# Variants of a minibinder against a thioredoxin domain-containing protein

The target is a thioredoxin domain-containing protein from Betaproteobacteria.

Target sequence: MKKWLIVFSLLSGFVQAETAIFSAQLPDLKNKIQAISQWKGKPLIVNFWATWCGPCREEIPEFIALQKQYAGKVQFIGIAIDEQKDVAAFSKQYGINYPILTGEANAMELMRKEGNQLGGLPFTAIYNAKGERIAIELGRLKKEKLENYLKELTRK

Starting binder: SRQDIRNMIKHIKHIMRFVRLAAKSREELIAAADHFIASFPQAEGGEAVRRELQRRFDRLKRRYGDPEELKRQFGRLLEEVAEELRRQLQ

Co-folded model of the target and the binder:
Amino acid sequence: MKKWLIVFSLLSGFVQAETAIFSAQLPDLKNKIQAISQWKGKPLIVNFWATWCGPCREEIPEFIALQKQYAGKVQFIGIAIDEQKDVAAFSKQYGINYPILTGEANAMELMRKEGNQLGGLPFTAIYNAKGERIAIELGRLKKEKLENYLKELTRK
Amino acid sequence: SRQDIRNMIKHIKHIMRFVRLAAKSREELIAAADHFIASFPQAEGGEAVRRELQRRFDRLKRRYGDPEELKRQFGRLLEEVAEELRRQLQ
């Protein structure tokens, strides 16, 4: 019994923690808690944004189009650092077609851990199918640059 | 417009939350604050607010060496600007 406990402890001590994103849980627009780990296993595009953010508004239609184009191959999610009521209204108005989660202090800390130490919006973190973060983009991410990531992530 | 003013107030609240939670050193505080001010909304009227925020924060940087005091003074600056913007909605 003691021998097994020691071995189990040592193995637990050497296991690498997942990236912070896949340990996160945040409410959706119906205030239901969602674990981001549910989207592990495909290339994942995580976009931190807010309704008051002008450059965020400019990039979202392009993200909507690319999510439609890459449906089944790549997953987009949005993390809005804003009030759920405003985010729900904005999402309906823009026709956002990917999951939207909301947060405040917890989403800000998550964004810092994923490489955005300055806290600017928009911020996009890009993960491969293994769950490794392969890139971050501070500020507006234009369609052409995002397409290059998506082609690389889905290349056979 | 009134929506532009509301958006500016929300941006300022975002700065206040981030600075409160994230900055651990004077250097981190300054980098974050300068970045947030530079990214301030560019809608009509927003550039004037951005310039005023930058000018006043630059004075705070010169005046306050202690990171906690600089953080407090920046927080007061942000609240003053938000309140001025709120008065414009009335």

Nothing here rests on a binding measurement; every structure and outcome is a prediction.

1. E28D, in the binder's second helix, ranked about level with the starting design, which remained the reference. E28 had only grazed target R112, and the shorter aspartate made no lasting contact. Binder K24 came near the like-charged R112 and binder H14 lost its packing on target M108, with no evident net cost.

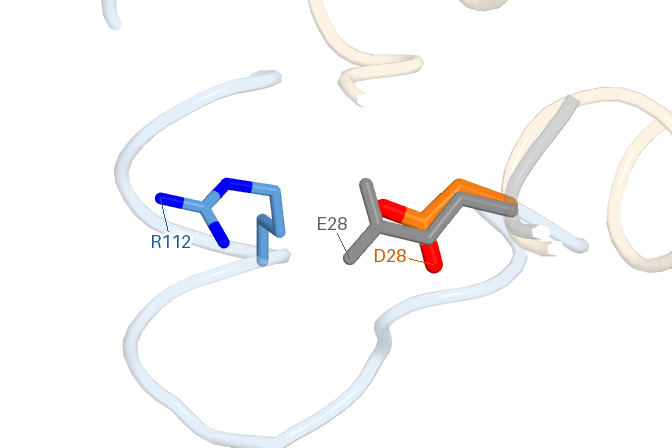
E28D beside target R112, with the old side chain in gray, the new one in orange and target residues in blue. Each close-up shows one of several predicted models, with close polar atoms joined by dashes; some don't hold up in repeat predictions, and the text doesn't count them.

2. F18E, in the first helix, ranked far worse. The phenylalanine had lain against target M108 and R112 and the loop residues Q117, L118 and G119. With glutamate, the model could not place the binder reliably. A carboxylate is probably a poor substitute for a ring covering so much nonpolar surface.

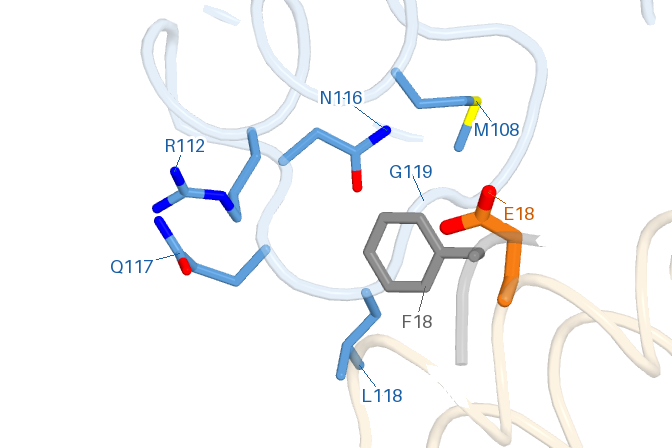
F18E with target M108, R112 and the loop from N116 to G119.

3. With A43Y, in a binder loop, predicted affinity increased greatly, and this variant became the reference. Alanine had made no persistent contact, whereas tyrosine hydrogen-bonded to the backbone of target W52, and neighboring binder Q42 gained a hydrogen bond to the backbone of target G54. The longer side chain may have helped seat this end of the binder against the target loop.

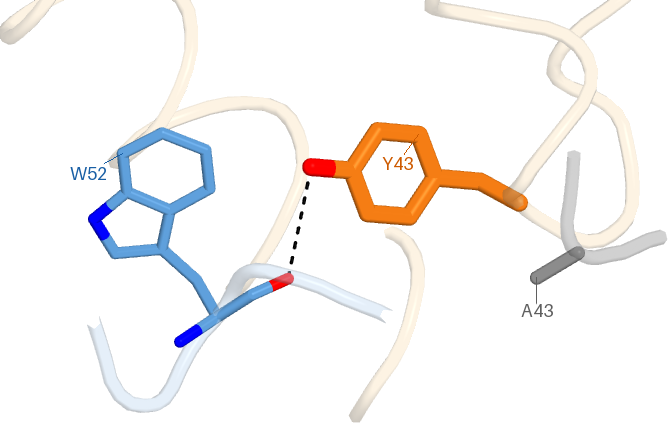
A43Y next to target W52.

4. H14L, in the first helix, underperformed badly in silico. Histidine had packed against target W52, I81, M108 and L121 while hydrogen-bonding to the backbone of G119. Leucine kept W52, I81 and M108 but lost L121 and the hydrogen bond, suggesting that a branched aliphatic side chain fits this site less well than a flat ring.

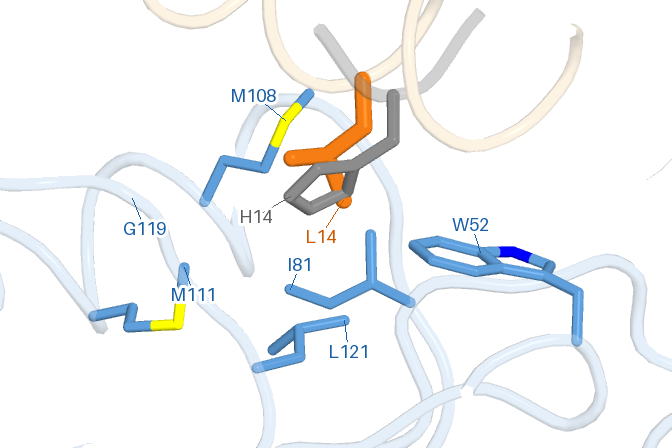
H14L among target W52, I81, M108, M111, G119 and L121.

5. A32I, in the second helix, was predicted to stabilize the complex and was carried into the reference. Both side chains touched target L118, but isoleucine offers that leucine more hydrophobic surface. The gain may also have come from the binder's first helix, where F18 picked up target M111 and regained R112, and A22 came to rest on R112.

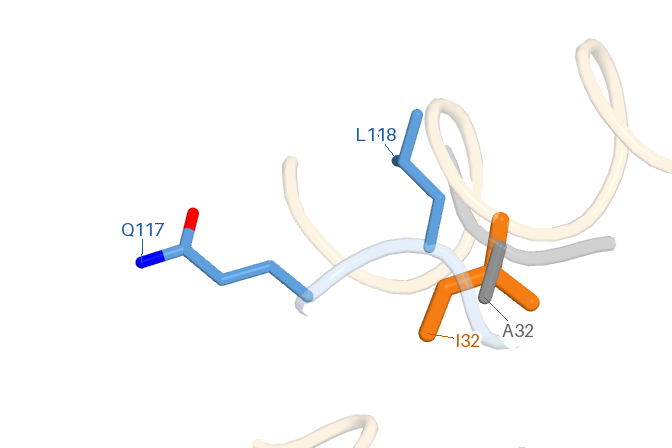
A32I beside target Q117 and L118.

6. I32Y made the binder less likely to bind, by the model. Tyrosine still met target L118, but binder F18 lost target Q117. Added contacts, from binder F36 to target G119 and from binder Y43 to the backbone of target W52, did not compensate. The ring may be too bulky for the space isoleucine filled.

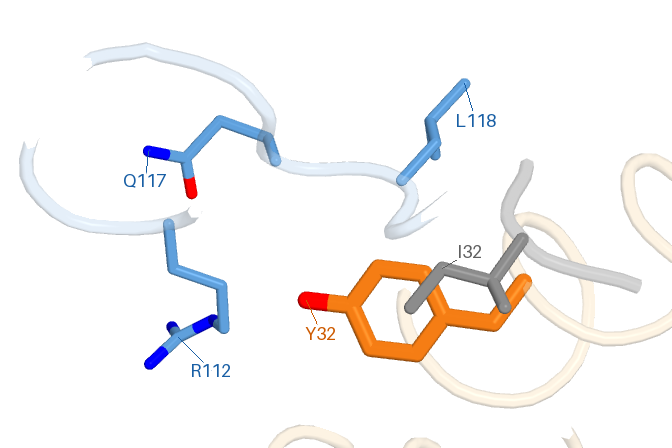
I32Y with target R112, Q117 and L118.

7. Q42G, at the end of the second helix, left predicted affinity about the same and was not kept. Glycine gave up the hydrogen bond to the backbone of target G54 and made no stable contact in its place. That bond therefore seems dispensable, and an unlikely explanation for the benefit of A43Y.

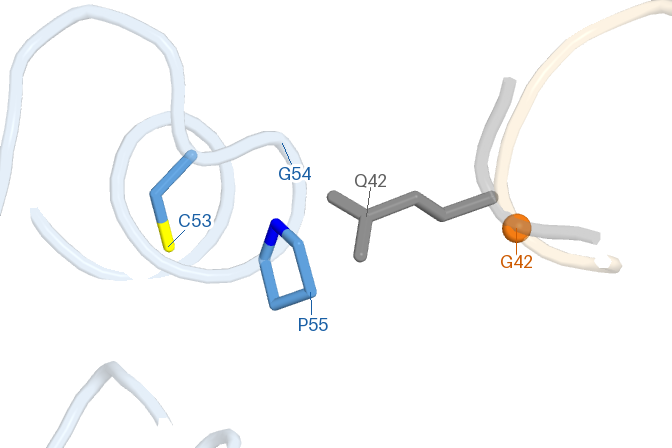
Q42G near target C53, G54 and P55.

8. N7I, in the first helix, was predicted to destabilize the complex strongly. Isoleucine leaned on target W52 as asparagine had, but binder A22 lost target R112 and binder Q42 lost its bond to target G54. These distant changes could reflect a shifted binder, though they do not explain so large a penalty.

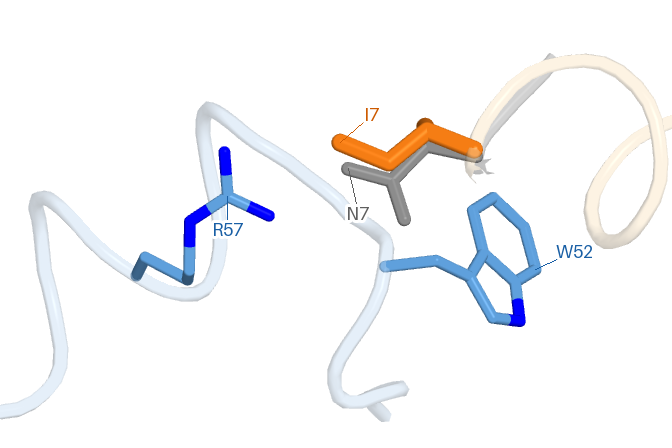
N7I beside target W52 and R57.

9. H14L, now tried with I32 in place, ranked worse than the reference. Leucine again held on to target W52, I81 and M108 while giving up L121 and the bond to the G119 backbone. The same losses in both backgrounds point to a local problem of fit.

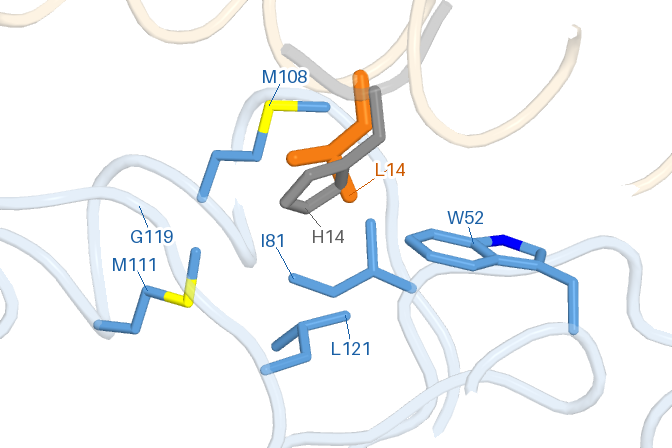
H14L surrounded by target W52, I81, M108, M111, G119 and L121.

10. With K10F, in the first helix, predicted affinity decreased. Lysine had lain against target W52 and formed a salt bridge with target D86. Phenylalanine preserved the packing but could not pair with the aspartate, which is the likeliest cost. Binder A22 also came away from target R112.

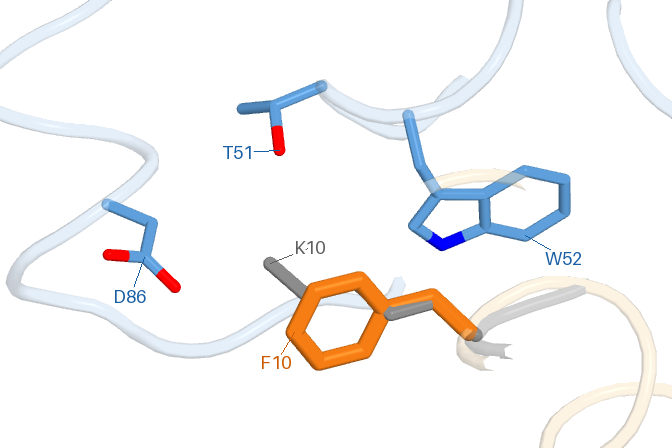
K10F with target T51, W52 and D86.

11. I15L, also in the first helix, made no appreciable difference to the ranking, and the reference stood. Isoleucine had merely brushed target L118 and G119, and leucine had no consistent partner. Binder Y43 regained its bond to the target W52 backbone, while binder F18 lost target M111. Position 15 appears peripheral to the interface.

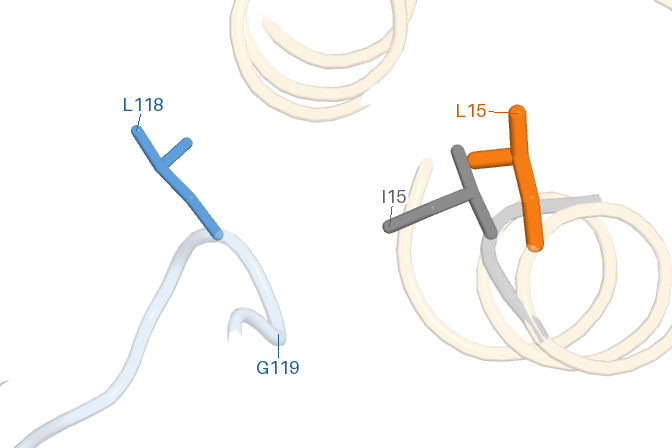
I15L near target L118 and G119.

12. F18E, repeated in the reference carrying I32 and Y43, underperformed by a wide margin in silico. The ring's broad packing shrank to glancing contact with target M108, Q117, L118 and G119, with none left on M111 or R112. Binder H14, a helical turn away, also lost target L121 and its bond to G119, so the damage apparently spread. The return of the bond from binder Y43 to target W52 did not rescue the variant.

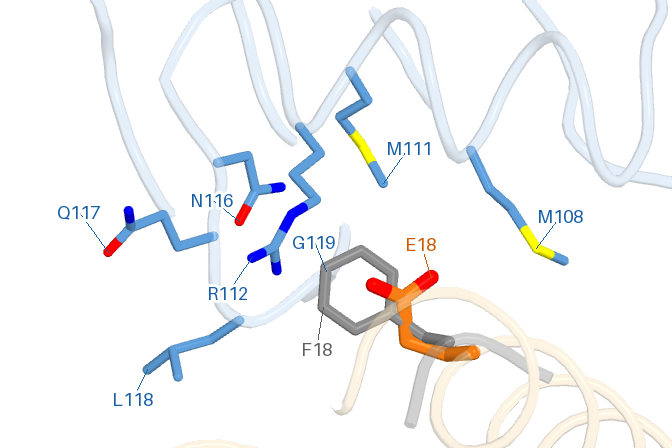
F18E with target M108, M111, R112 and residues N116 to G119.

13. K10I ranked worse. Like phenylalanine, isoleucine stayed on target W52 but forfeited the salt bridge to D86. Binder H14 and F18 lost target L121 and M111, respectively, although binder Q42 gained target P55. With both an aromatic and an aliphatic replacement falling short, the lysine's charge probably matters.

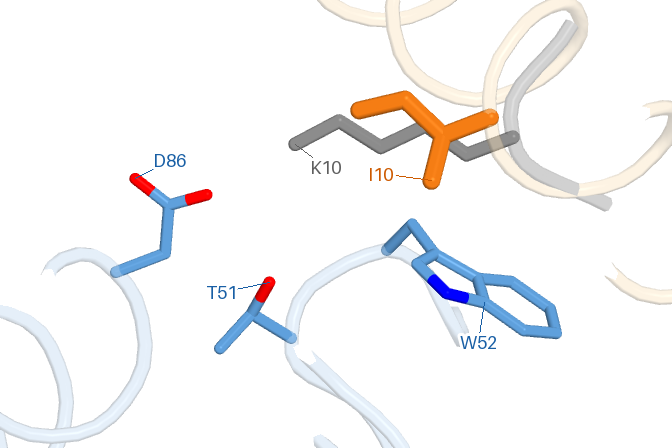
K10I alongside target T51, W52 and D86.

14. I32F sharply decreased predicted affinity. Contact with target L118 survived and binder Y43 bonded to the target W52 backbone, but binder H14 lost target M108 and L121, and binder F18 lost target M111. Taken with I32Y, this suggests that an aromatic ring here disturbs the packing of the first helix against the target, with or without a hydroxyl.

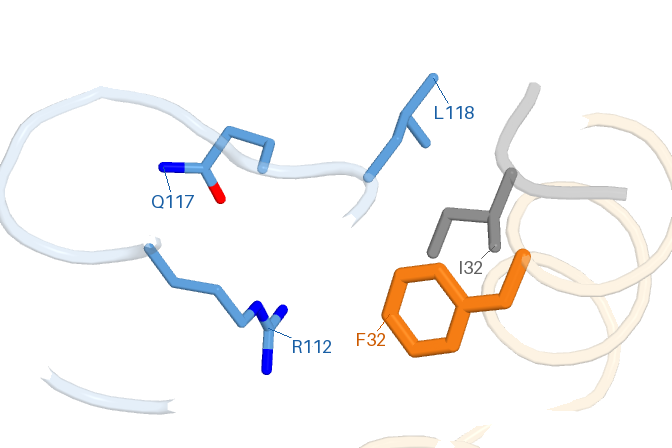
I32F next to target R112, Q117 and L118.

15. F36N, in the second helix, outperformed the reference in silico and replaced it. F36 had touched target L118 and G119 in the starting design but by now had no lasting contact. Asparagine hydrogen-bonded to the L118 backbone, while binder H35 gained target L138 and binder Q42 gained target P55. A small amide plausibly suits this exposed loop backbone better than a ring, and may let the helix settle closer.

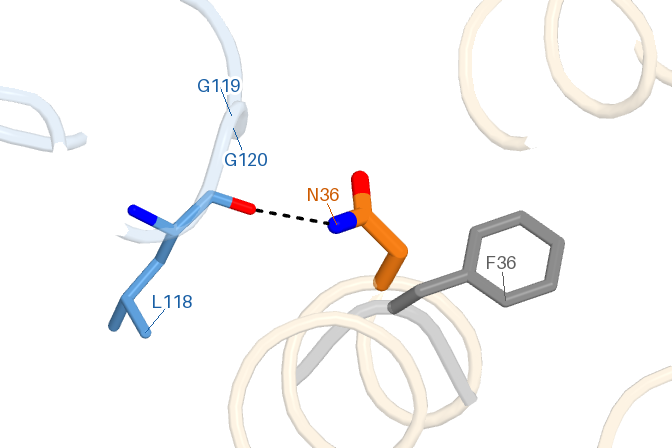
F36N beside target L118, G119 and G120.

16. The H14F variant was about as likely to bind as the reference, by the model, and histidine was retained. Phenylalanine kept the packing on target W52, I81, M108 and L121, and lay against G119 instead of hydrogen-bonding to it. Binder Y43 gained packing on W52, and binder H35 lost target L138. Set beside H14L, this suggests that a ring reaching L121 matters more than the hydrogen bond.

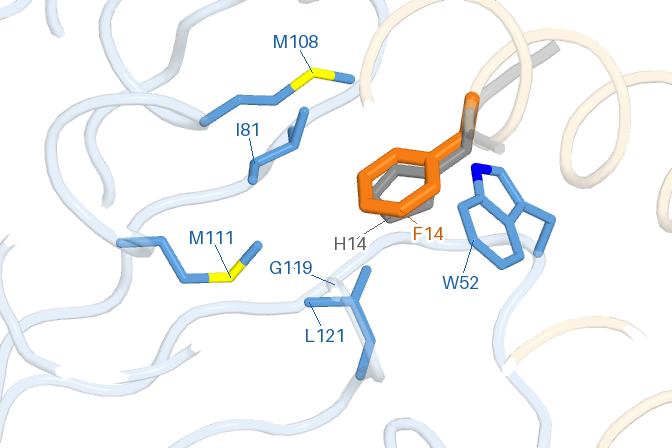
H14F among target W52, I81, M108, M111, G119 and L121.

17. H35Y, in the second helix, was predicted neither to stabilize nor to destabilize the complex appreciably, and was not adopted. Tyrosine kept histidine's contacts with target L118 and L138 and added G120. Either ring seems adequate to cover these leucines.

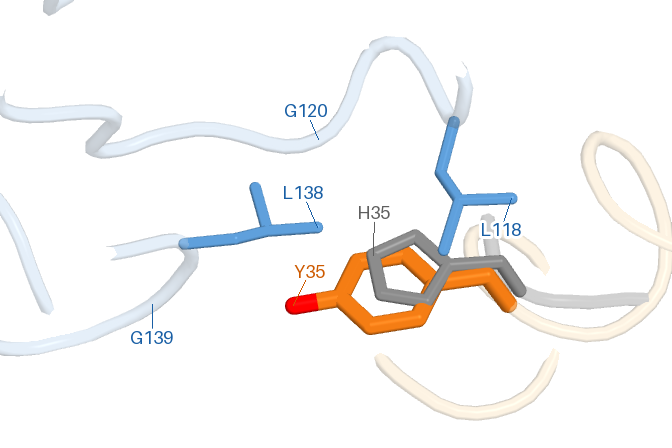
H35Y with target L118, G120, L138 and G139.

18. N7R ranked about the same, leaving the reference unchanged. Arginine maintained the contact with target W52 and extended to target R57. Any benefit from that extra packing may have been canceled by bringing the positive charges together.

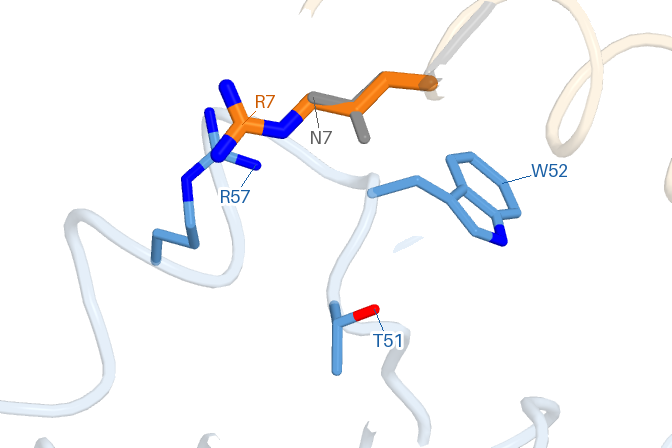
N7R near target T51, W52 and R57.

The best design overall was variant 15, which combined A32I, F36N and A43Y and ranked far better than the start, with a confidently predicted interface.

Final binder: SRQDIRNMIKHIKHIMRFVRLAAKSREELIAIADHNIASFPQYEGGEAVRRELQRRFDRLKRRYGDPEELKRQFGRLLEEVAEELRRQLQ

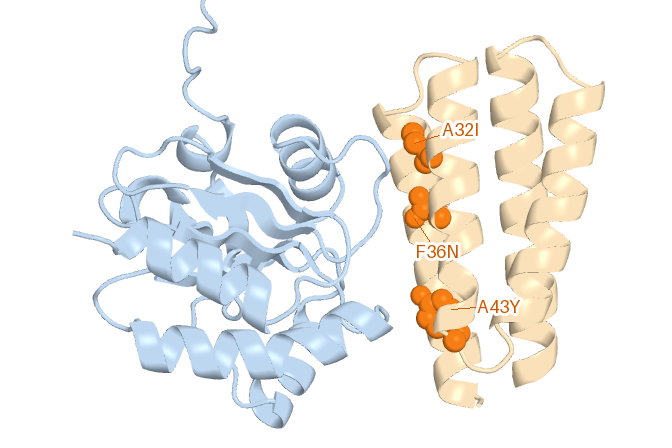
The final complex, with the target in pale blue, the binder in pale orange and the side chains changed by A32I, F36N and A43Y as orange spheres.

The predictions favor a binder anchored by rings on its first helix. Position 18 is well served by phenylalanine, spanning target M108, M111, R112 and the Q117 to G119 loop. Position 14 takes histidine or phenylalanine, fitting among target W52, I81, M108 and L121. Beside W52, the model prefers lysine at binder position 10, paired with target D86, and a polar residue, asparagine or arginine, at position 7.

On the second helix, the predictions favor surrounding target L118 with isoleucine at 32, histidine or tyrosine at 35, and asparagine at 36 to bond with its backbone. Tyrosine is strongly favored over alanine at loop position 43, although its bond to target W52 came and went and was absent from the final interface, so contacts do not fully explain its value. Binder positions 15, 28 and 42 tolerated the edits tried. The choices to avoid, by the model, are glutamate at 18, leucine at 14, isoleucine at 7, hydrophobic replacements for lysine at 10, and aromatic rings at 32.